# Reshaping a minibinder for queuine tRNA-ribosyltransferase

The binder covers a varied surface on bacterial queuine tRNA-ribosyltransferase: a hydrophobic patch of phenylalanine, leucine and valine, loops with exposed backbone, and a basic area of arginine and lysine.

Target sequence: MFKITHKDNKTKARVGLLETPHGVIETPEFMPVGTQATVKALSSEDMKYCKAQVVLGNTYHLYLRPGMEVIKNAGGLHRFMSWDGPILTDSGGFQIFSLATLMKVKDKGVEFQSHVDGSKHFLTPEDVVNLQEELGSDIIMVLDECLKYPCPKDKAERSLELTTEWAKRSKKALKEVKGEGCRVKLFGIVQGSTYPDLRKKAAEELIKIGFDGYAIGGLSVGEPKDLMYEMMEDSVKYLPEDKPRYAMGIGMPHDFFNAIEMGVDMFDCVVPTRNGRNGAAYTNEGRLIVRNGEYSKDIRALSESCDCIVCKNYSRSYIRHLFNTEELLGLRLTSLHNVYFYVNLLRRIREAIKGGTFSELKEEFKNRVF

Starting binder, 67 residues: SLEEFIKEKAEEYVPRNRYKNGETIDDFARKAAALKDSGDIFALIKYAERYSEPFDLAEFMFWIRNH

Modelled complex:
């Protein structure tokens, strides 16, 4: 169940509560990405420390390695990674498109060759639902077809017809597997490339099928940022207000403000951990590249306004030293700080919506360079 | 150029400590470009996998395959 508890008075921003089998998620919220049962370099204890409400897992990777038998033997993904909160799993469609070879999209499913060992696989919408259920996920995604940008409209339209049919099959499959007492949430995914009329058609068709929530997919795949926001708005404005809205693979701090202003509730990306491992720290003043020579003697925290354990205990010069000597601890500390920053930013946004100051907070970040 | 584009993305997605035995980011970009130009996408993925983490690899390969 999703309940809107607060609405901004000047925008479509809202605070909501999403109930899942392993807990309640207060939205808007960022989901750290735990691709292979770990948010890279960080433990589930670190996620609790950051006050993450939900972690994202990846069905493609887990299916291929370690494989479902290992995870089931451990008692499911929660037990396997020692995380007792909500888990969202994506279907793995993007990874098939990006990493698989000999990939063929068929009416019944997707055929592909594993990038890990070259083995051949065929996954249907039903298989993908079953895999996510066997993982024990709280929120599961339909299987869809991922398209690159640019994409001809006739191809995007044919792909959308297939994706809609797979969404119907996914919903039917979940009902057959779980029974009536199931509280697992199933999200549909709005596709349609960069064509407003296809985005509208996709949203309307998914609403007719009916889902617990609706993702906006197929964005940030090479299109200009202004076109991305246009298509996001053209997807979100047709979706039910009383259901959670999830912008997949988004984003940078500015993206959060822009999407939340449109009424988006949920986000995921690897940016805080990827950039952390590469020495970029996020601060309220913008992005800081810790390797830069100007920090060699800088005893200040990564972010002077941050109260995370990294900022309380370690200087820029220390972390710079760790990166220069290629110490794993530098990668870990910066990633931990960045996840804390992202989760805290979303908490600040939720509080700003509740207090009627969302637009002021957005303006505070207007000129920051990330 | 393809090589310059790959170098730009490698700066974003490949940790500096992954370059070993005298290999530079320029060497990586040159070989990755050659693999893509040859059409051997599986070999390109296996080569890039030595340097990138699984999710970063997916995003890296998304960009390179679509360039």
């Amino acid at each position: 169940m999703f309940k809107i508890t607060h609405k901004d008075n000047k925008t479509k921003a809202r605070v909501g509560l999403l109930e899942t089998p392993h807990g309640v998620i207060e939205t808007p919220e960022f989901m750290p990405v735990g691709t292979q049962a770990t948010v890279k370099a960080l433990s589930s204890e670190d996620m609790k420390y950051c006050k993450a409400q939900v972690v994202l897992g990846n069905t493609y990777h887990l299916y291929l390695r370690p494989g479902m038998e290992v995870i089931k033997n451990a008692g499911g993904l929660h037990r396997f990674m020692s995380w007792d909160g909500p888990i969202l799993t994506d279907s793995g469609g993007f990874q098939i498109f990006s990493l698989a070879t000999l990939m063929k999209v068929k009416d019944k499913g997707v055929e592909f060759q594993s990038h890990v060992d070259g083995s051949k696989h065929f996954l249907t919408p039903e298989d993908v639902v079953n895999l996510q259920e066997e993982l024990g996920s709280d929120i599961i995604m339909v299987l869809d077809e991922c398209l690159k940008y640019p994409c001809p409209k006739d191809k995007a339209e044919r792909s959308l017809e297939l994706t809609t049919e797979w969404a119907k099959r996914s919903k039917k499959a979940l009902k057959e597997v779980k029974g009536e007492g199931c509280r697992v949430k199933l999200f549909g995914i709005v596709q349609g490339s960069t064509y407003p009329d296809l985005r509208k058609k996709a949203a309307e068709e998914l609403i007719k099928i009916g889902f617990d929530g609706y993702a906006i997919g197929g964005l940030s795949v090479g299109e200009p940022k202004d076109l991305m926001y246009e298509m996001m708005e053209d997807s979100v404005k047709y979706l039910p207000e009383d259901k959670p809205r999830y912008a997949m693979g988004i984003g940078m701090p500015h993206d959060f403000f822009n999407a939340i202003e449109m009424g988006v509730d949920m986000f995921d990306c690897v940016v805080p951990t990827r950039n952390g491992r590469n020495g970029a720290a996020y601060t309220n003043e913008g992005r800081l590249i810790v390797r830069n020579g100007e920090y060699s003697k800088d005893i200040r925290a990564l972010s002077e306004s941050c109260d995370c354990i990294v900022c309380k205990n370690y200087s820029r010069s220390y972390i710079r030293h760790l990166f220069n000597t290629e110490e794993l601890l530098g990668l870990r500390l910066t990633s931990l700080h960045n996840v804390y920053f992202y989760v805290n930013l979303l908490r600040r946004i939720r509080e700003a919506i509740k207090g009627g100051t969302f637009s002021e907070l957005k303006e505070e970040f207007k000129n920051r360079v990330f | 150029s393809l090589e310059e584009f790959i170098k730009e993305k490698a700066e974003e997605y490949v940790p500096r400590n992954r370059y070993k035995n005298g290999e530079t980011i320029d060497d990586f970009a040159r070989k990755a470009a050659a693999l893509k130009d040859s059409g051997d996408i599986f070999a390109l993925i296996k080569y890039a996998e030595r340097y990138s983490e699984p999710f970063d690899l997916a995003e890296f390969m998304f960009w390179i395959r679509n360039h």

All structures are computed, and whether a swap strengthens, weakens or preserves binding is also calculated rather than measured. Swapped residues always belong to the binder.

## Step 1: Leu57 to Arg, Glu59 to Gln

Problem: In binder helix 4, Leu57 touches target Leu99, while Glu59 meets target Phe94 and forms a salt bridge with Arg274. Do these swaps make a better binder?

Solution: No, a poorer one is predicted, and the start remains the running best. No reliable pose emerges, but charging a hydrophobic contact and neutralizing a salt bridge could both hurt.

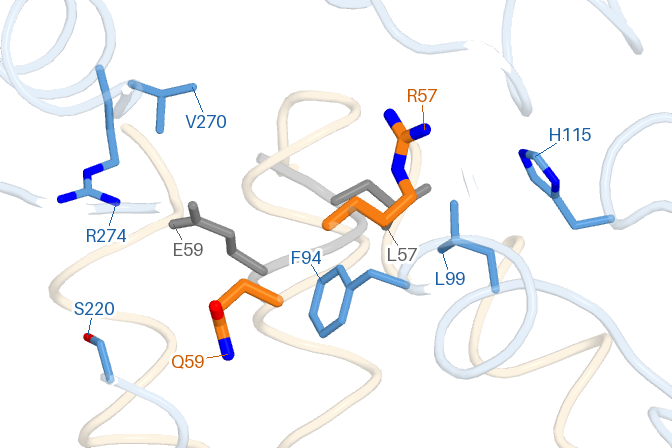
Leu57 to Arg and Glu59 to Gln, with old side chains gray, new ones orange, and target residues, including Phe94, Leu99 and Arg274, blue. The close-ups each come from a single predicted structure, whose polar contacts are dashed; the text goes by what most predictions agree on, which may be fewer bonds.

## Step 2: Phe55 to Ile, Phe62 to Arg

Problem: Also in helix 4, Phe55 rests on target Val33, Thr35 and Val270, and Phe62 on target Phe94, Phe97 and Val221. Would these swaps set the binder back?

Solution: Yes, predicted binding worsens greatly. The binder cannot be placed with confidence; arginine may be a poor match for the hydrophobic patch.

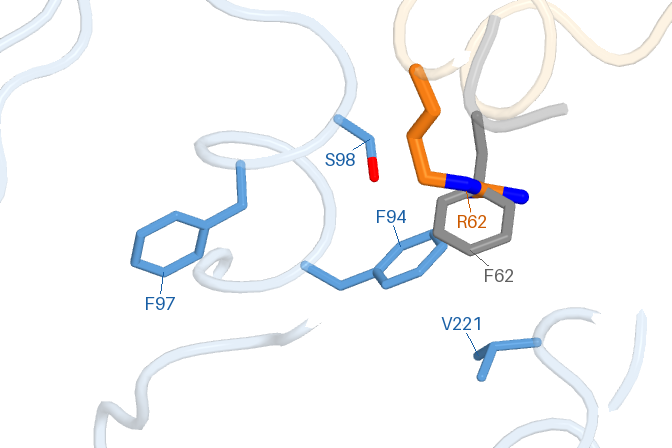
Phe62 to Arg, with target Phe94, Phe97 and Val221.

## Step 3: Asp56 to Glu, Arg65 to Gln

Problem: In helix 4, Asp56 touches target Arg274 and pairs with Arg277, while binder Arg65 hydrogen-bonds to the target backbone at Phe97, Ser98 and Ala100. Would this variant bind less well than the running best?

Solution: No, it is expected to bind about as well, and is not kept. Glu56 preserves the salt bridge and Gln65 the bond to target Ser98, which may suffice.

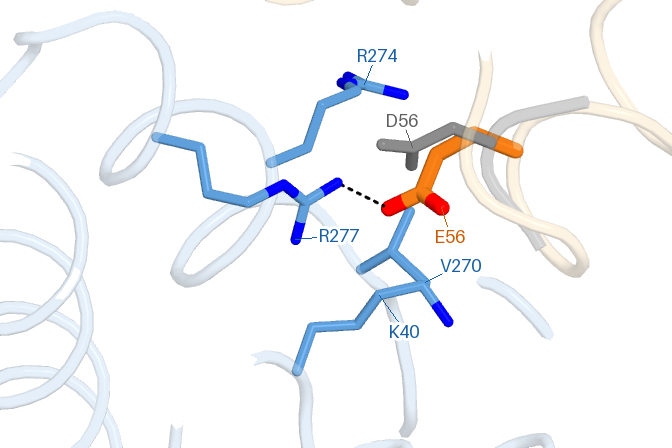
Asp56 to Glu, with target Val270, Arg274 and Arg277.

## Step 4: Pro54 to Gln

Problem: Pro54, at the start of helix 4, leans on target Gln36. Is this swap likely to harm binding?

Solution: No, a benefit is predicted, and this becomes the running best. Gln54 and binder Tyr13 gain backbone hydrogen bonds with target Asn278, while binder Phe55 leaves target Val33 and Thr35. Removing the rigid proline may let the binder settle differently.

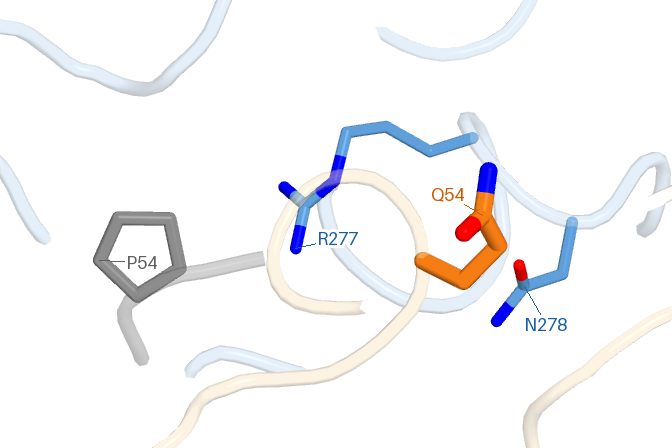
Pro54 to Gln, the old binder overlaid on the new pose, with target Arg277 and Asn278.

## Step 5: Ile45 to Phe

Problem: Ile45, in helix 3, nestles against target Leu99 and His115. Does phenylalanine improve binding, or is it a liability?

Solution: It is a large predicted liability. No trustworthy pose results, perhaps because the ring is too bulky here.

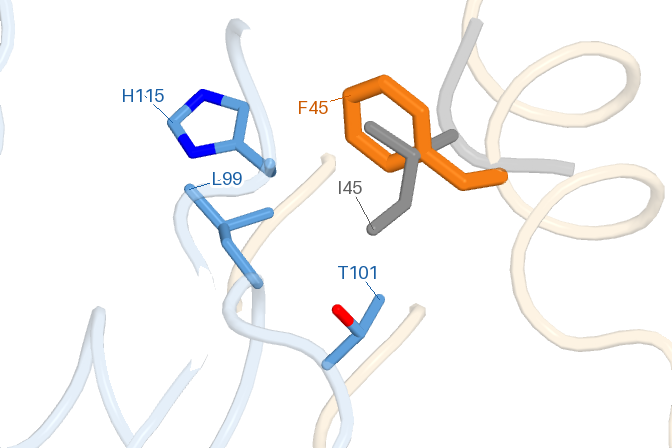
Ile45 to Phe, with target Leu99, Thr101 and His115.

## Step 6: Asn17 to Gly

Problem: Loop residue Asn17 now hydrogen-bonds to target Arg291. Is the glycine version better than the running best?

Solution: No, they are computed to be on par, so Asn17 stays. Glycine makes no lasting contact, but binder Arg16 gains a hydrogen bond to target Asn292, possibly compensating.

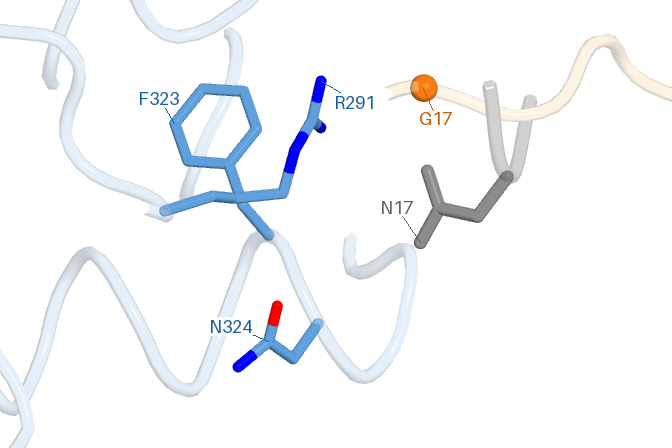
Asn17 to Gly, with target Arg291, Phe323 and Asn324.

## Step 7: Phe55 to Asp, Asn66 to Ser

Problem: Phe55 now only grazes target Arg274 and Arg277. Asn66, late in helix 4, touches target Phe97 and Lys148. Would these swaps be a move backward?

Solution: No, they are a large predicted advance, and both enter the running best. Asp55 hydrogen-bonds to target Thr35 and forms a salt bridge with Lys40, while Ser66 still touches target Lys148. An acid plausibly suits this basic area better than a loosely held ring, though neither swap is tested alone.

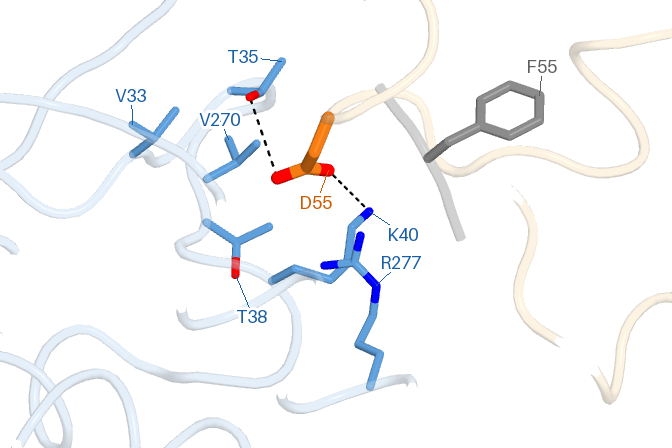
Phe55 to Asp, the old binder overlaid on the new pose, with target Thr35 and Lys40.

## Step 8: Glu59 to Ile, Arg65 to Phe

Problem: Glu59 touches target Phe94 and pairs with Arg274; binder Arg65 bonds to the target backbone at Ser98 and Ala100. Would this variant bind less well?

Solution: Yes, weaker binding is predicted. Ile59 keeps only the Phe94 contact, and Phe65 merely brushes target Ser98. The lost polar bonds are the likely cost.

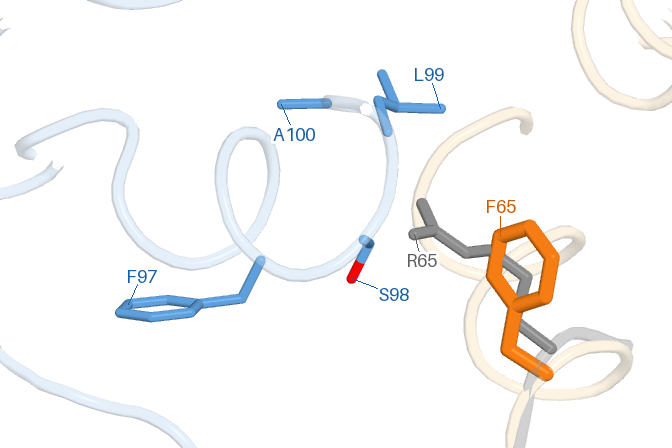
Arg65 to Phe, with target Ser98 and Ala100.

## Step 9: Glu53 to Met, Phe62 to Leu

Problem: Loop residue Glu53 pairs with target Lys40 and touches Arg277. Phe62 lies against target Phe94, Lys148 and Val221. Are these swaps likely to be harmful?

Solution: Yes, the predicted harm is large. Met53 finds no stable partner, and Leu62 keeps target Phe94 and Val221 but loses Lys148. The missing charge, the smaller side chain or both could be responsible.

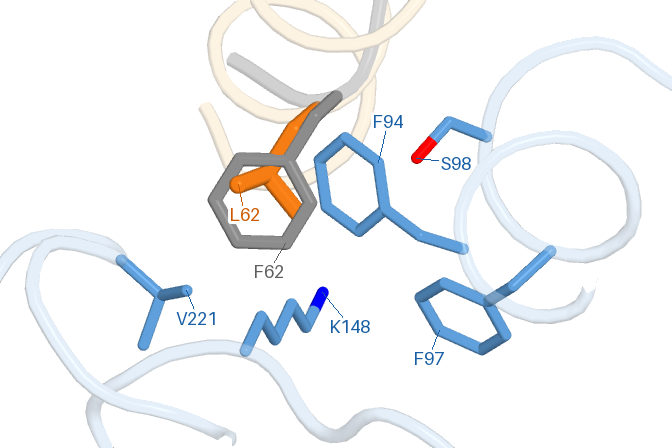
Phe62 to Leu, with target Phe94, Lys148 and Val221.

## Step 10: Phe42 to Ile, Gln54 to Ser

Problem: Phe42, in helix 3, covers target His115 and Gly118. Gln54 now touches target Gln36 and His61 and hydrogen-bonds to His115. Are these swaps an improvement or a liability?

Solution: A liability, as modelled. Ile42 shifts to target Thr101, and Ser54 hydrogen-bonds to target Gln36 and Lys40. Both leave His115, which may outweigh the new bonds.

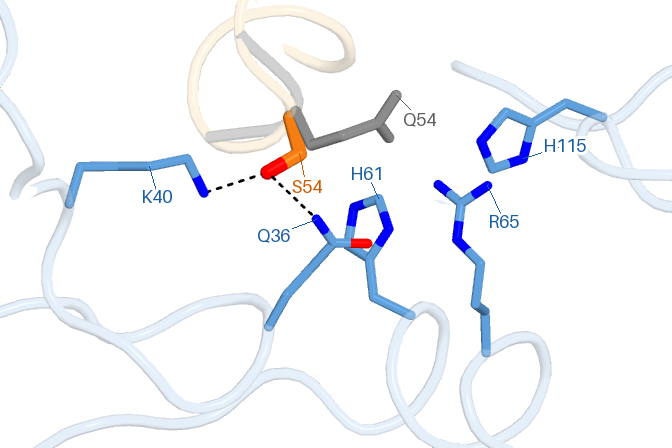
Gln54 to Ser, with target Gln36, Lys40, His61 and His115.

## Step 11: Glu12 to Ile, Phe62 to Val

Problem: Glu12, in helix 1, pairs with target Arg274, and Phe62 contacts target Phe94, Lys148 and Val221. Does this version outdo the running best?

Solution: No, it is predicted to bind more poorly. Ile12 only skims the target, and Val62 reaches target Phe94 and Ser98 but not Val221. A lost salt bridge and thinner packing may both contribute.

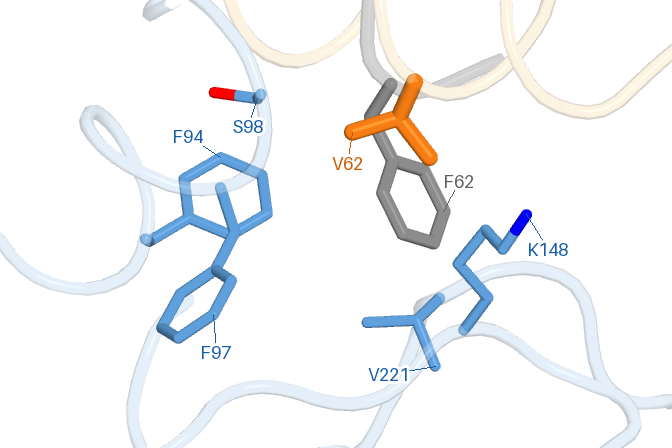
Phe62 to Val, with target Phe94, Ser98 and Val221.

## Step 12: Lys46 to Ile, Leu57 to Ile

Problem: Lys46, in helix 3, hydrogen-bonds to the target backbone at His115 and Val116, and Leu57 touches target Leu99. Would these swaps be a setback?

Solution: Yes, computed binding worsens sharply. Ile57 still meets Leu99, but Ile46 makes no lasting contact. The lost hydrogen bonds are a plausible cause, although isoleucine's branching could also disturb either helix.

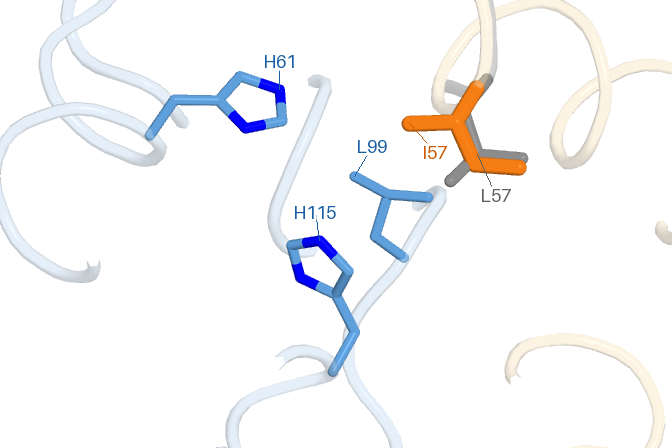
Leu57 to Ile, with target His61, Leu99 and His115.

## Step 13: Phe42 to Tyr, Trp63 to Glu

Problem: Phe42 covers target His115 and Gly118, and Trp63, in helix 4, rests on target Val221 and Gly222. Would this variant bind less well?

Solution: No, predicted binding is about the same, and neither swap is kept. Tyr42 retains the ring's contacts and bonds to the Gly118 backbone. Glu63 trades packing for a salt bridge with target Lys148, perhaps an even exchange.

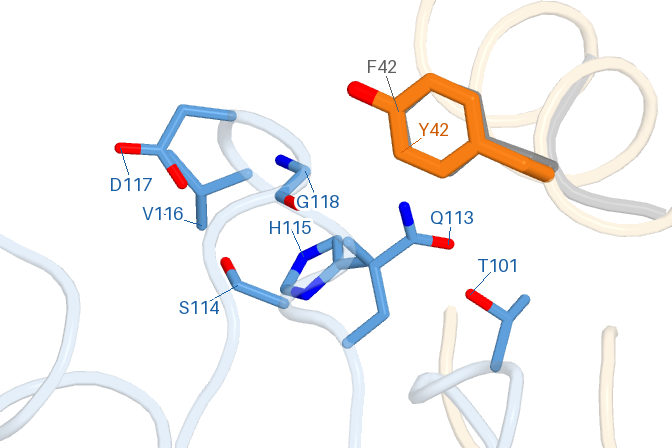
Phe42 to Tyr, with target His115 and Gly118.

## Step 14: Asp56 to Trp

Problem: Asp56 now forms salt bridges with target Arg274 and Arg277. Is tryptophan likely to harm binding?

Solution: Yes, harm is predicted. Trp56 lies against target Val270, Thr273 and both arginines, but packing apparently cannot replace the negative charge.

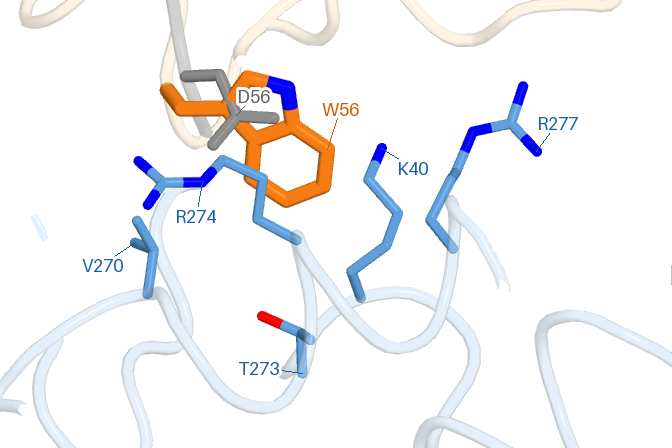
Asp56 to Trp, with target Val270, Thr273, Arg274 and Arg277.

## Step 15: Asn17 to Asp, Ala48 to Leu

Problem: Asn17 now just brushes target Glu326, and Ala48, in helix 3, has no consistent target contact. Do these swaps help or hinder?

Solution: They improve predicted binding, and both join the running best. Asp17 touches target Glu326 despite their like charges, and Leu48 stays off the interface. These contacts do not explain the gain.

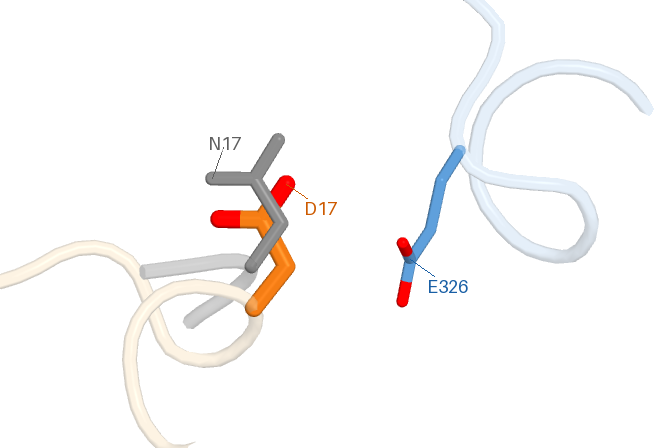
Asn17 to Asp, with target Glu326.

## Step 16: Phe42 to Leu, Asp56 to Trp

Problem: Phe42 still covers target His115 and Gly118, and Asp56 pairs with target Arg274 and Arg277. Is this version the better binder?

Solution: No, it is predicted to be far poorer. Leu42 moves to target Thr101, Trp56 touches only target Arg274, and binder Asp55 exchanges its bonds with target Thr35 and Lys40 for one with Arg277. Losses at separate sites may add up.

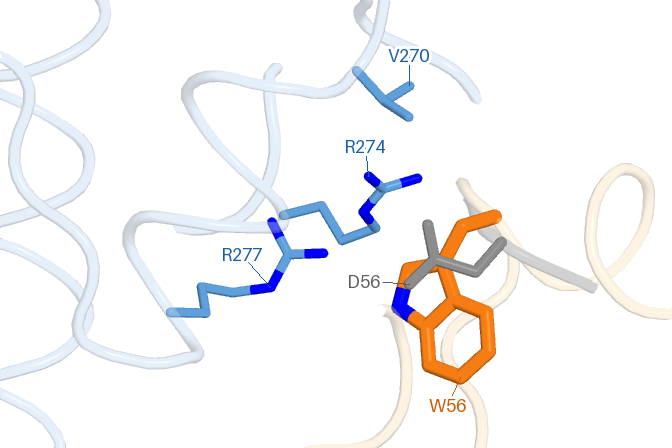
Asp56 to Trp, with target Val270, Arg274 and Arg277.

## Step 17: Ile45 to Lys, Arg65 to Glu

Problem: Ile45 touches target Leu99 and His115, and binder Arg65 bonds to the target backbone at Ser98 and Ala100. Would these swaps lose ground?

Solution: Yes, modelled binding worsens. Lys45 bonds to the target backbone at Leu99 and Ala100 but leaves His115, and Glu65 scarcely reaches target Lys148. Glutamate cannot donate arginine's hydrogen bonds, which may explain part of the loss.

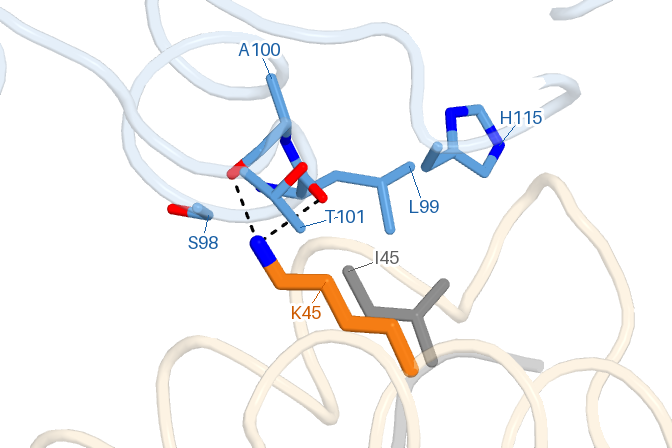
Ile45 to Lys, with target Leu99, Ala100 and His115.

## The final design

The overall best comes from step 15 and carries Asn17 to Asp, Ala48 to Leu, Pro54 to Gln, Phe55 to Asp and Asn66 to Ser. It is predicted to bind far better than the start, with a confidently modelled interface.

Final sequence: SLEEFIKEKAEEYVPRDRYKNGETIDDFARKAAALKDSGDIFALIKYLERYSEQDDLAEFMFWIRSH

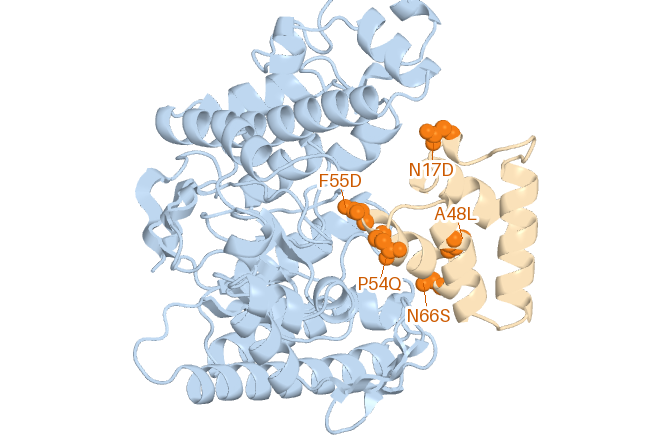
The final complex, with the target pale blue, the binder pale orange and side chains that differ from the start as orange spheres.

## What this target wants

The predictions favor acids at binder positions 53, 55, 56 and 59, facing target Lys40, Arg274 and Arg277, with glutamine at 54. They also favor an aromatic ring at 42 against target His115, phenylalanine at 62 against target Phe94 and Val221, and binder Ile45 and Leu57 around target Leu99. Long hydrogen-bond donors at 46 and 65 appear to suit the exposed target backbone.

They disfavor replacing those acids or donors with hydrophobic residues, removing the rings at 42 and 62, and placing phenylalanine at 45. Single swaps support the advice for positions 45, 54 and 56; the rest is inferred from paired swaps and is less certain.